An exposed aspartate, set in the middle of an acidic loop, was the most distinctive residue of this site on a toxin from Bifidobacterium simiarum. The binder was a 124-residue nanobody.

Target sequence: MNDHFIWFDSKFPWQVYLRIREDDVPAKILRSAYKHQLTTTDIIHAWRTSIGPIAVDDSREDAVYIFLGPKPHAMSWIELGVIFRNDIPIIAHAMKARPKYLRKAGLL

Starting nanobody: QVQLQESGGGLVQAGGSLKLSCTASGLTIGPHRMGWFRQIARKKREFVASISSSGSTTNYLDSVKGRFIISRDDAKNTLYLQMNSLKPEDTAVYYCAAVNPARYRVIASNVAYWGQGTQVTVSS

Predicted complex (target, then binder):
Amino acid sequence: MNDHFIWFDSKFPWQVYLRIREDDVPAKILRSAYKHQLTTTDIIHAWRTSIGPIAVDDSREDAVYIFLGPKPHAMSWIELGVIFRNDIPIIAHAMKARPKYLRKAGLL
Amino acid sequence: QVQLQESGGGLVQAGGSLKLSCTASGLTIGPHRMGWFRQIARKKREFVASISSSGSTTNYLDSVKGRFIISRDDAKNTLYLQMNSLKPEDTAVYYCAAVNPARYRVIASNVAYWGQGTQVTVSS
């Protein structure tokens, strides 16, 4: 299985649309982020509109930072697990946000 | 639980110096752009200084350029603000800020975590 990174660079594709979020940091998306059936579009939208990090799980070799972003056209939130290597955000996990993180963020 | 705790504030005469520290717990500051903001009573929090996650880029409010120096020591999980040539106009509560790593701009709306604040009072 080949690990694929999908670069999201909001600055480059949005240069024609001036009021799109200029301060978005691009991220790589690991194949593992798709295991809960979210689309690339959902994940990118959640990252661009995310709040956080709201928690960190540093029990592993790389700390995993938890972000929350809304799902487009839905009344739900996406939980993103993000690792930082060489200052590059790497989205390793994406799923419907668990209630514990929604409560921590004041969204429940 | 994430906490940013400032220290080093106090009373100082005009022309004096103070060094603020901000130590993080429950959070590794490494991925965060970090900043200092200040607040004079009932005004909005005003940007003072910022430092990139790598430490290579700093930015300053024009009125503090040349007098204040922001730095970080990620091994100690600590952010610093060296304040020199202090003026009465620098009197404020100073806040440490950790910016959401999904954002480039060091502005209040992008801050993920705020410190509790430390008072700096500069007398004439």

All structures and binding outcomes here came from computation, with no experimental measurement behind them. Numbering runs sequentially along each chain rather than by an antibody scheme, and every swap is on the nanobody.

In the starting model, the nanobody's CDR3 lay against that aspartate, the target's Asp23, and reached across to the target's Trp47, Arg48 and Ser50. CDR1 and CDR3 shared a hydrophobic patch formed by the target's Pro53, Tyr65, Phe67 and Phe84. This sequence was the first working design.

## Variant 1: positions 32 and 112

His32→Ala/Ala112→Thr came out far behind in the prediction, with no dependable binding pose. His32 had rested on the target's Pro53, while Ala112 only grazed its Gly52. Removing the ring may have cost useful surface, but the swaps were not separated.

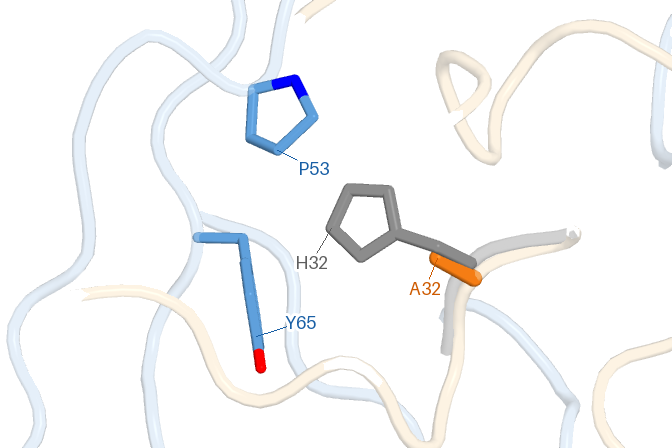
His32→Ala overlaid on the earlier pose near Pro53 and Tyr65, with the old side chain gray, the new one orange and target residues blue. Only one of the repeated predictions is pictured each time, with dashes for its possible hydrogen bonds; the text follows the consensus of the predictions, so the two can differ.

## Variant 2: positions 53 and 105

Ser53→Arg/Arg105→Phe made the modelled interaction much weaker. The binder's Ser53 had just brushed the target's Asp87, and Arg105 had leaned on its Asp23. Phenylalanine seems a poor neighbour for a carboxylate, though without a reliable pose either swap could be responsible.

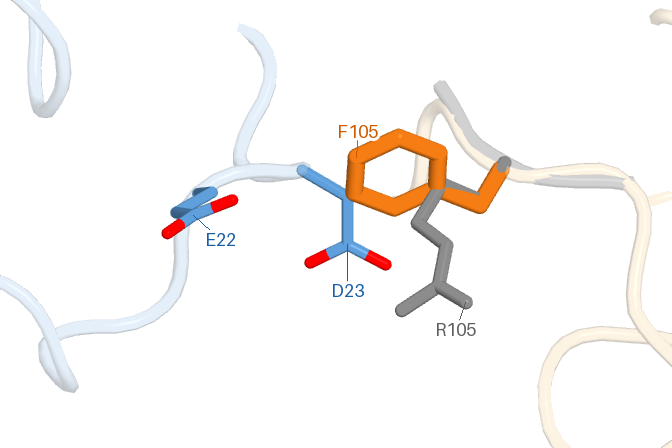
Arg105→Phe overlaid on the earlier pose, beside the target's Glu22 and Asp23.

## Variant 3: positions 103 and 105

With Arg103→Lys/Arg105→Gln, predicted binding fell sharply and the nanobody could not be placed with confidence. Arg103 had hydrogen-bonded to the backbone of the target's Arg48. Lysine is shorter and lacks the branched guanidinium head, while glutamine removed a positive charge beside the acidic loop. Both may have mattered.

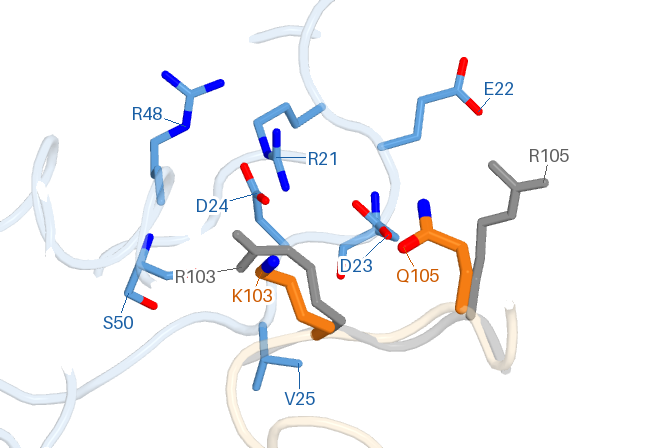
Arg103→Lys/Arg105→Gln overlaid on the earlier pose, with the target's Arg21 to Val25, Arg48 and Ser50.

## Variant 4: position 31

Pro31→Arg left the design far behind in the prediction, without a convincing pose. The proline had sat against the target's Tyr65 and Phe84. Its compact, rigid ring probably suited those aromatics better than a long, charged chain.

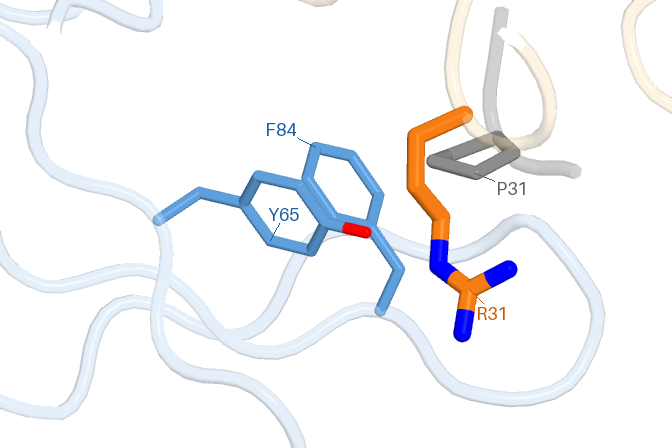
Pro31→Arg beside the target's Tyr65 and Phe84.

## Variant 5: positions 100 and 102

Asn100→Ser/Ala102→Gly greatly weakened the modelled interaction and gave no trustworthy pose. Asn100 had hydrogen-bonded to the target's Ser50 backbone. Ala102 had paired backbones with its Val25 and touched its Trp47. Both replacements were smaller, so lost reach or a looser loop could explain the drop.

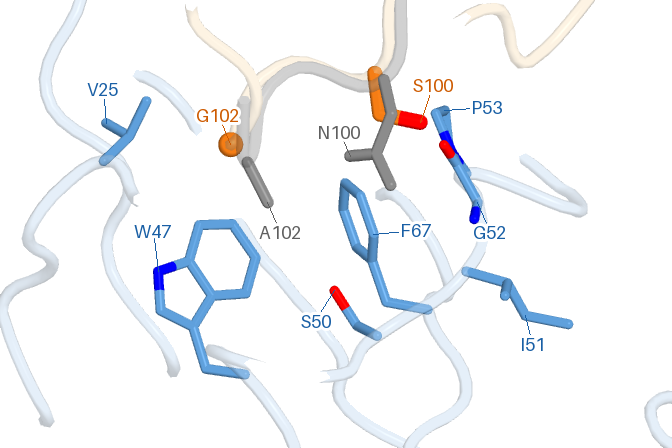
Asn100→Ser/Ala102→Gly overlaid on the earlier pose, with the target's Val25, Trp47, Ser50 to Pro53 and Phe67.

## Variant 6: positions 104 and 113

Tyr104→Arg/Tyr113→His came out ahead in the prediction and became the working design. Tyr104 had lain along the target's Asp23 to Pro26. Arg104 kept the backbone pairing and contact with Asp23, and traded the remaining packing for hydrogen bonds to the Glu22 and Asp24 backbones and from its own backbone to Asp23.

His113 kept the hydrogen bond to the target's Pro53 backbone but no longer rested on that residue. The binder's Thr28 also gained a hydrogen bond to the target's Tyr65. A positive, donor-rich side chain plausibly suited the acidic loop, although neither swap was tested alone.

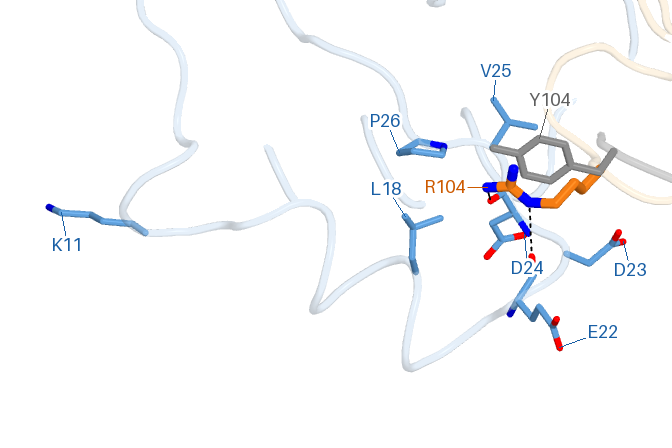
Tyr104→Arg with the target's Lys11, Leu18 and Glu22 to Pro26.

## Variant 7: position 27

The modelled interaction got weaker with Leu27→Met. Leucine had grazed the target's Val56, and methionine grazed its Pro53 instead. Such marginal contacts did not explain the loss.

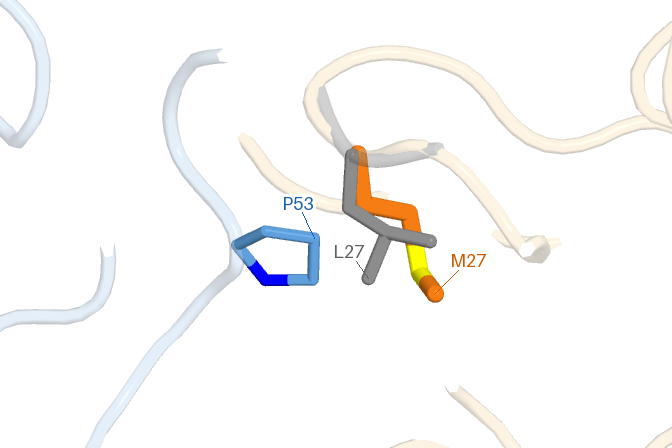
Leu27→Met near the target's Pro53, with the old binder overlaid on the new pose.

## Variant 8: positions 33 and 105

Arg33→Phe/Arg105→Asn fell far behind in the prediction, and no reliable pose emerged. Arg33 had only skimmed the target's Val25, whereas Arg105 had lain against its Asp23 and hydrogen-bonded to it through the binder backbone. Both swaps removed positive charge near the acidic loop, a possible cause.

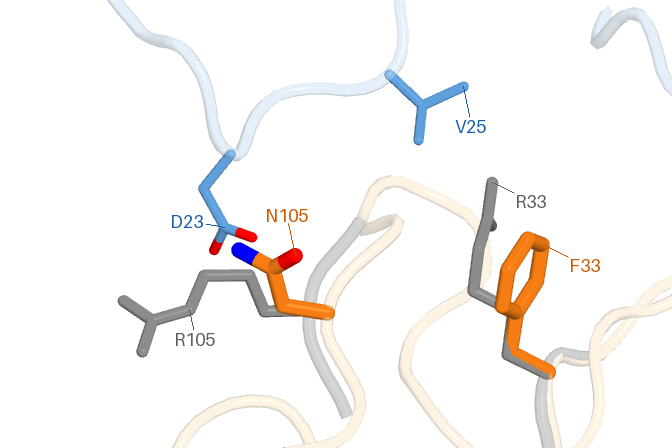
Arg33→Phe/Arg105→Asn overlaid on the earlier pose, near the target's Asp23 and Val25.

## Variant 9: position 105

Arg105→Gly alone made the modelled interaction much weaker, leaving the pose uncertain. Glycine could in principle still offer a backbone hydrogen bond to the target's Asp23. The arginine therefore probably contributed through its packing, its charge or its restraint on the loop.

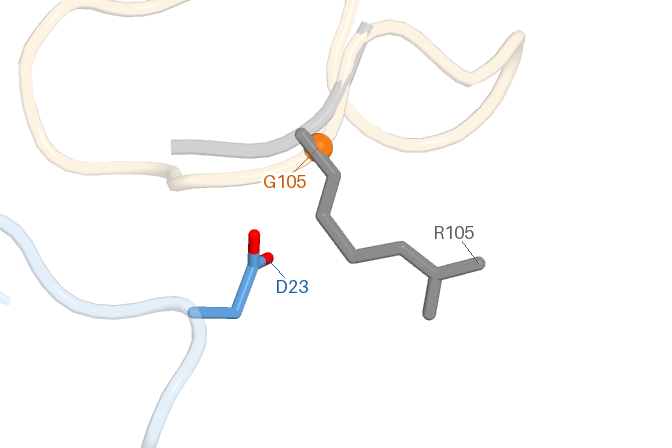
Arg105→Gly overlaid on the earlier pose, beside the target's Asp23.

## Variant 10: position 110

Predicted binding dropped steeply with Asn110→Ile, and no credible pose was found. Asn110 had hydrogen-bonded to the target's Asp23. Isoleucine has no side-chain donor, so it likely deprived the carboxylate of a polar partner.

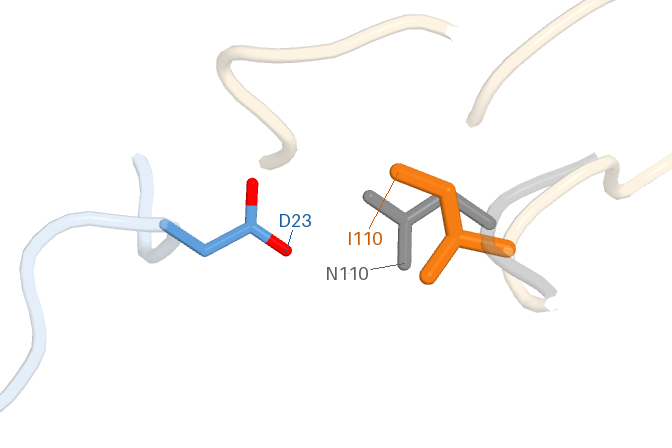
Asn110→Ile overlaid on the earlier pose, beside the target's Asp23.

## Variant 11: positions 100 and 104

Asn100→Ser/Arg104→Lys finished far behind in the prediction. Ser100 lost the bond to the target's Ser50 and found no lasting replacement. Lys104 kept the backbone pairing with the target's Asp23 and lay along Asp23 to Val25, but lacked arginine's other hydrogen bonds. The binder's Thr28 and His113 lost theirs too. Keeping the charge at 104 was not enough in this combination.

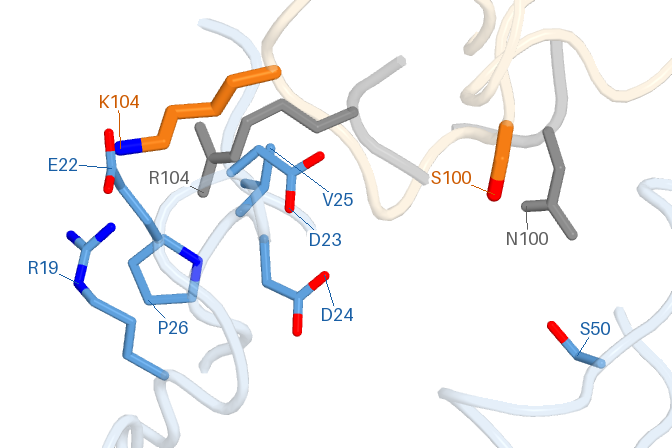
Asn100→Ser/Arg104→Lys with the target's Arg19, Glu22 to Pro26 and Ser50.

## Variant 12: position 102

On its own, Ala102→Gly made the modelled interaction far weaker, with no dependable pose. Only a methyl group was removed, but it took away the side chain facing the target's Trp47. Glycine's flexibility may also have unsettled the backbone pairing with the target's Val25.

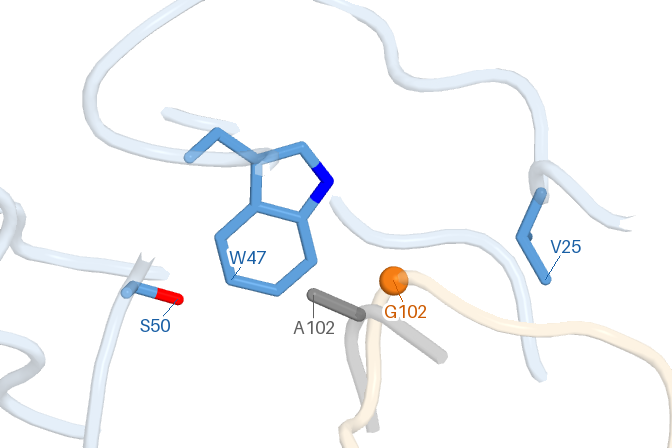
Ala102→Gly near the target's Val25, Trp47 and Ser50.

## Variant 13: positions 100 and 102

Asn100→Tyr/Ala102→Ile came out behind in the prediction. Ile102 preserved the pairing with the target's Val25 and touched its Asp24 and Arg48 as well as Trp47. Tyr100, however, made no persistent contact.

Elsewhere, the binder's Ser52 and Ser53 gained hydrogen bonds to the target's Asp87, and Pro31 replaced Pro101 against the target's Pro53. The binder's Thr28 and Arg103 lost their bonds to Tyr65 and Arg48, respectively. The added bulk may have shifted the fit, but neither swap could be blamed alone.

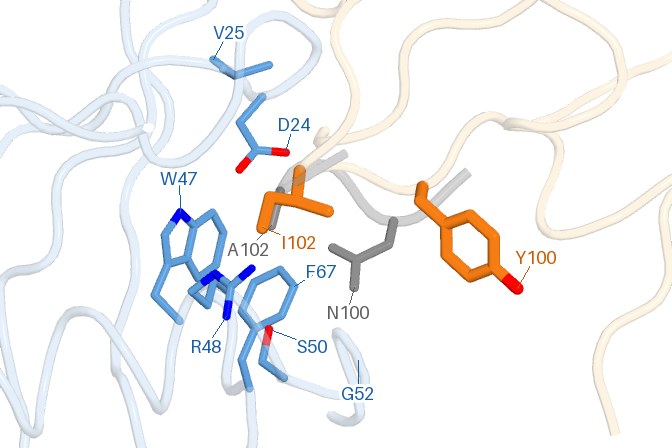
Asn100→Tyr/Ala102→Ile with the target's Asp24, Val25, Trp47, Arg48, Ser50, Gly52 and Phe67.

## Variant 14: positions 104 and 105

Arg104→Asn/Arg105→Lys produced a much weaker modelled interaction and an unresolved pose. Both arginines had gripped the target's Asp23, with Arg104 also bonding to the backbone on either side. The replacements offered less reach, less total charge and fewer donors, which probably loosened that hold.

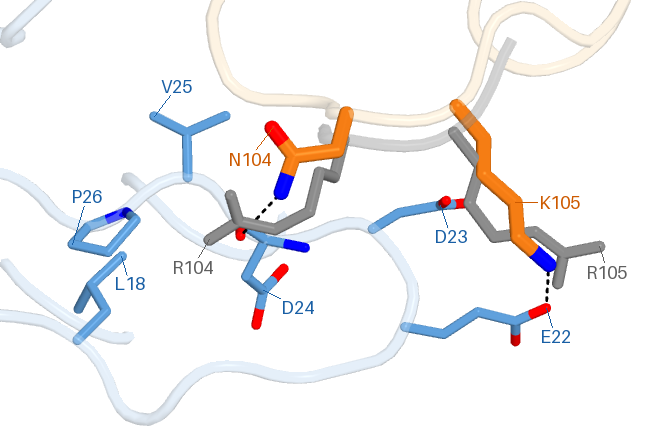
Arg104→Asn/Arg105→Lys with the target's Leu18 and Glu22 to Pro26.

## Variant 15: position 31

Pro31→Arg, now in the updated working design, again trailed badly in the prediction. Arginine still lay against the target's Tyr65 and Phe84, but the binder's Thr28 and Ser53 lost their hydrogen bonds to Tyr65 and Asp87. Proline may have helped by holding CDR1 in shape as well as by touching the patch.

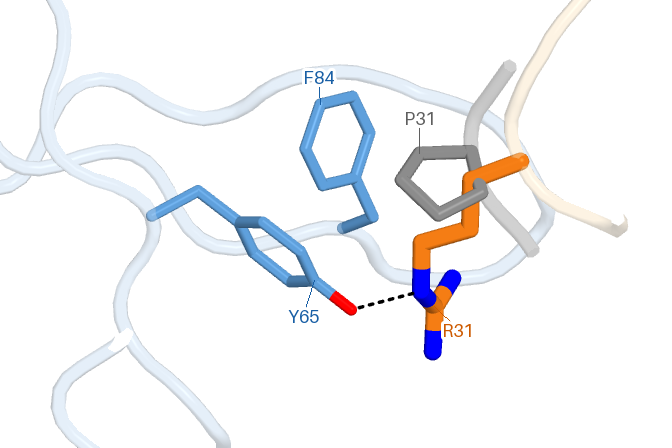
Pro31→Arg with the target's Tyr65 and Phe84.

## Variant 16: position 103

Arg103→Gly cut predicted binding heavily and left no convincing pose. In the working design, this arginine had formed a salt bridge with the target's Asp24 and a hydrogen bond to its Arg48 backbone. Its length and charged tip probably let it link those separate stretches.

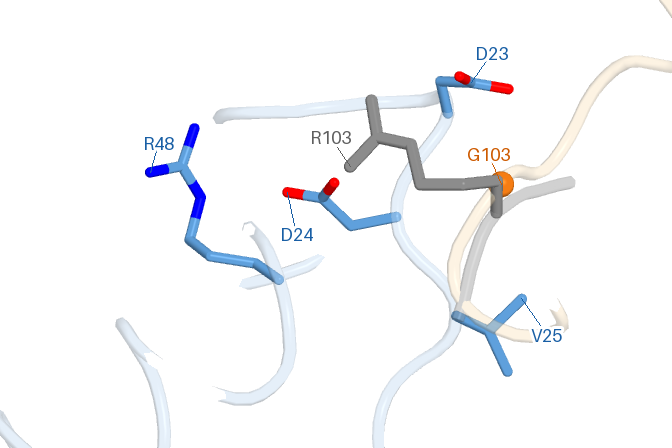
Arg103→Gly overlaid on the earlier pose, with the target's Asp23 to Val25 and Arg48.

## Variant 17: position 32

His32→Phe made the modelled interaction stronger and was kept. Phenylalanine retained histidine's contact with the target's Pro53 and also reached its Tyr65. A larger, less polar ring likely covered this hydrophobic patch better.

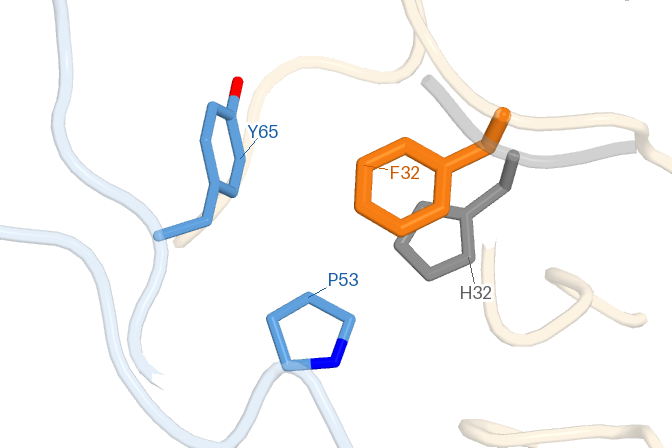
His32→Phe with the target's Pro53 and Tyr65.

## What the predictions favored

The best design overall carried His32→Phe/Tyr104→Arg/Tyr113→His. It came out far ahead of the start in the prediction, although its modelled interface was only moderately confident.

Final nanobody: QVQLQESGGGLVQAGGSLKLSCTASGLTIGPFRMGWFRQIARKKREFVASISSSGSTTNYLDSVKGRFIISRDDAKNTLYLQMNSLKPEDTAVYYCAAVNPARRRVIASNVAHWGQGTQVTVSS

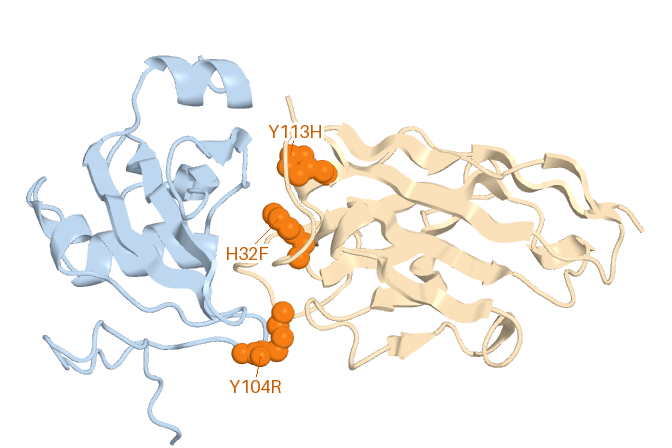
The final complex, with the target pale blue, the binder pale orange and side chains that differ from the start as orange spheres.

Around the target's Asp23, the predictions favored positive charge and hydrogen-bond donors, supplied by the binder's Arg103, Arg104, Arg105 and Asn110. Beside that loop, they favored Ala102 against the target's Trp47 and Asn100 reaching its Ser50 backbone, though position 100 was never changed alone.

The target's hydrophobic patch was best served by rings: the binder's Pro31, Phe32 and the untested Pro101. The binder's Thr28, Ser53 and His113 added hydrogen bonds around the edge.

The predictions argued against glycine at binder positions 102, 103 or 105, a hydrophobic side chain at 110, arginine at 31 and methionine at 27. Even lysine for arginine deserved caution, since every variant containing that swap fell far behind, though always alongside another change.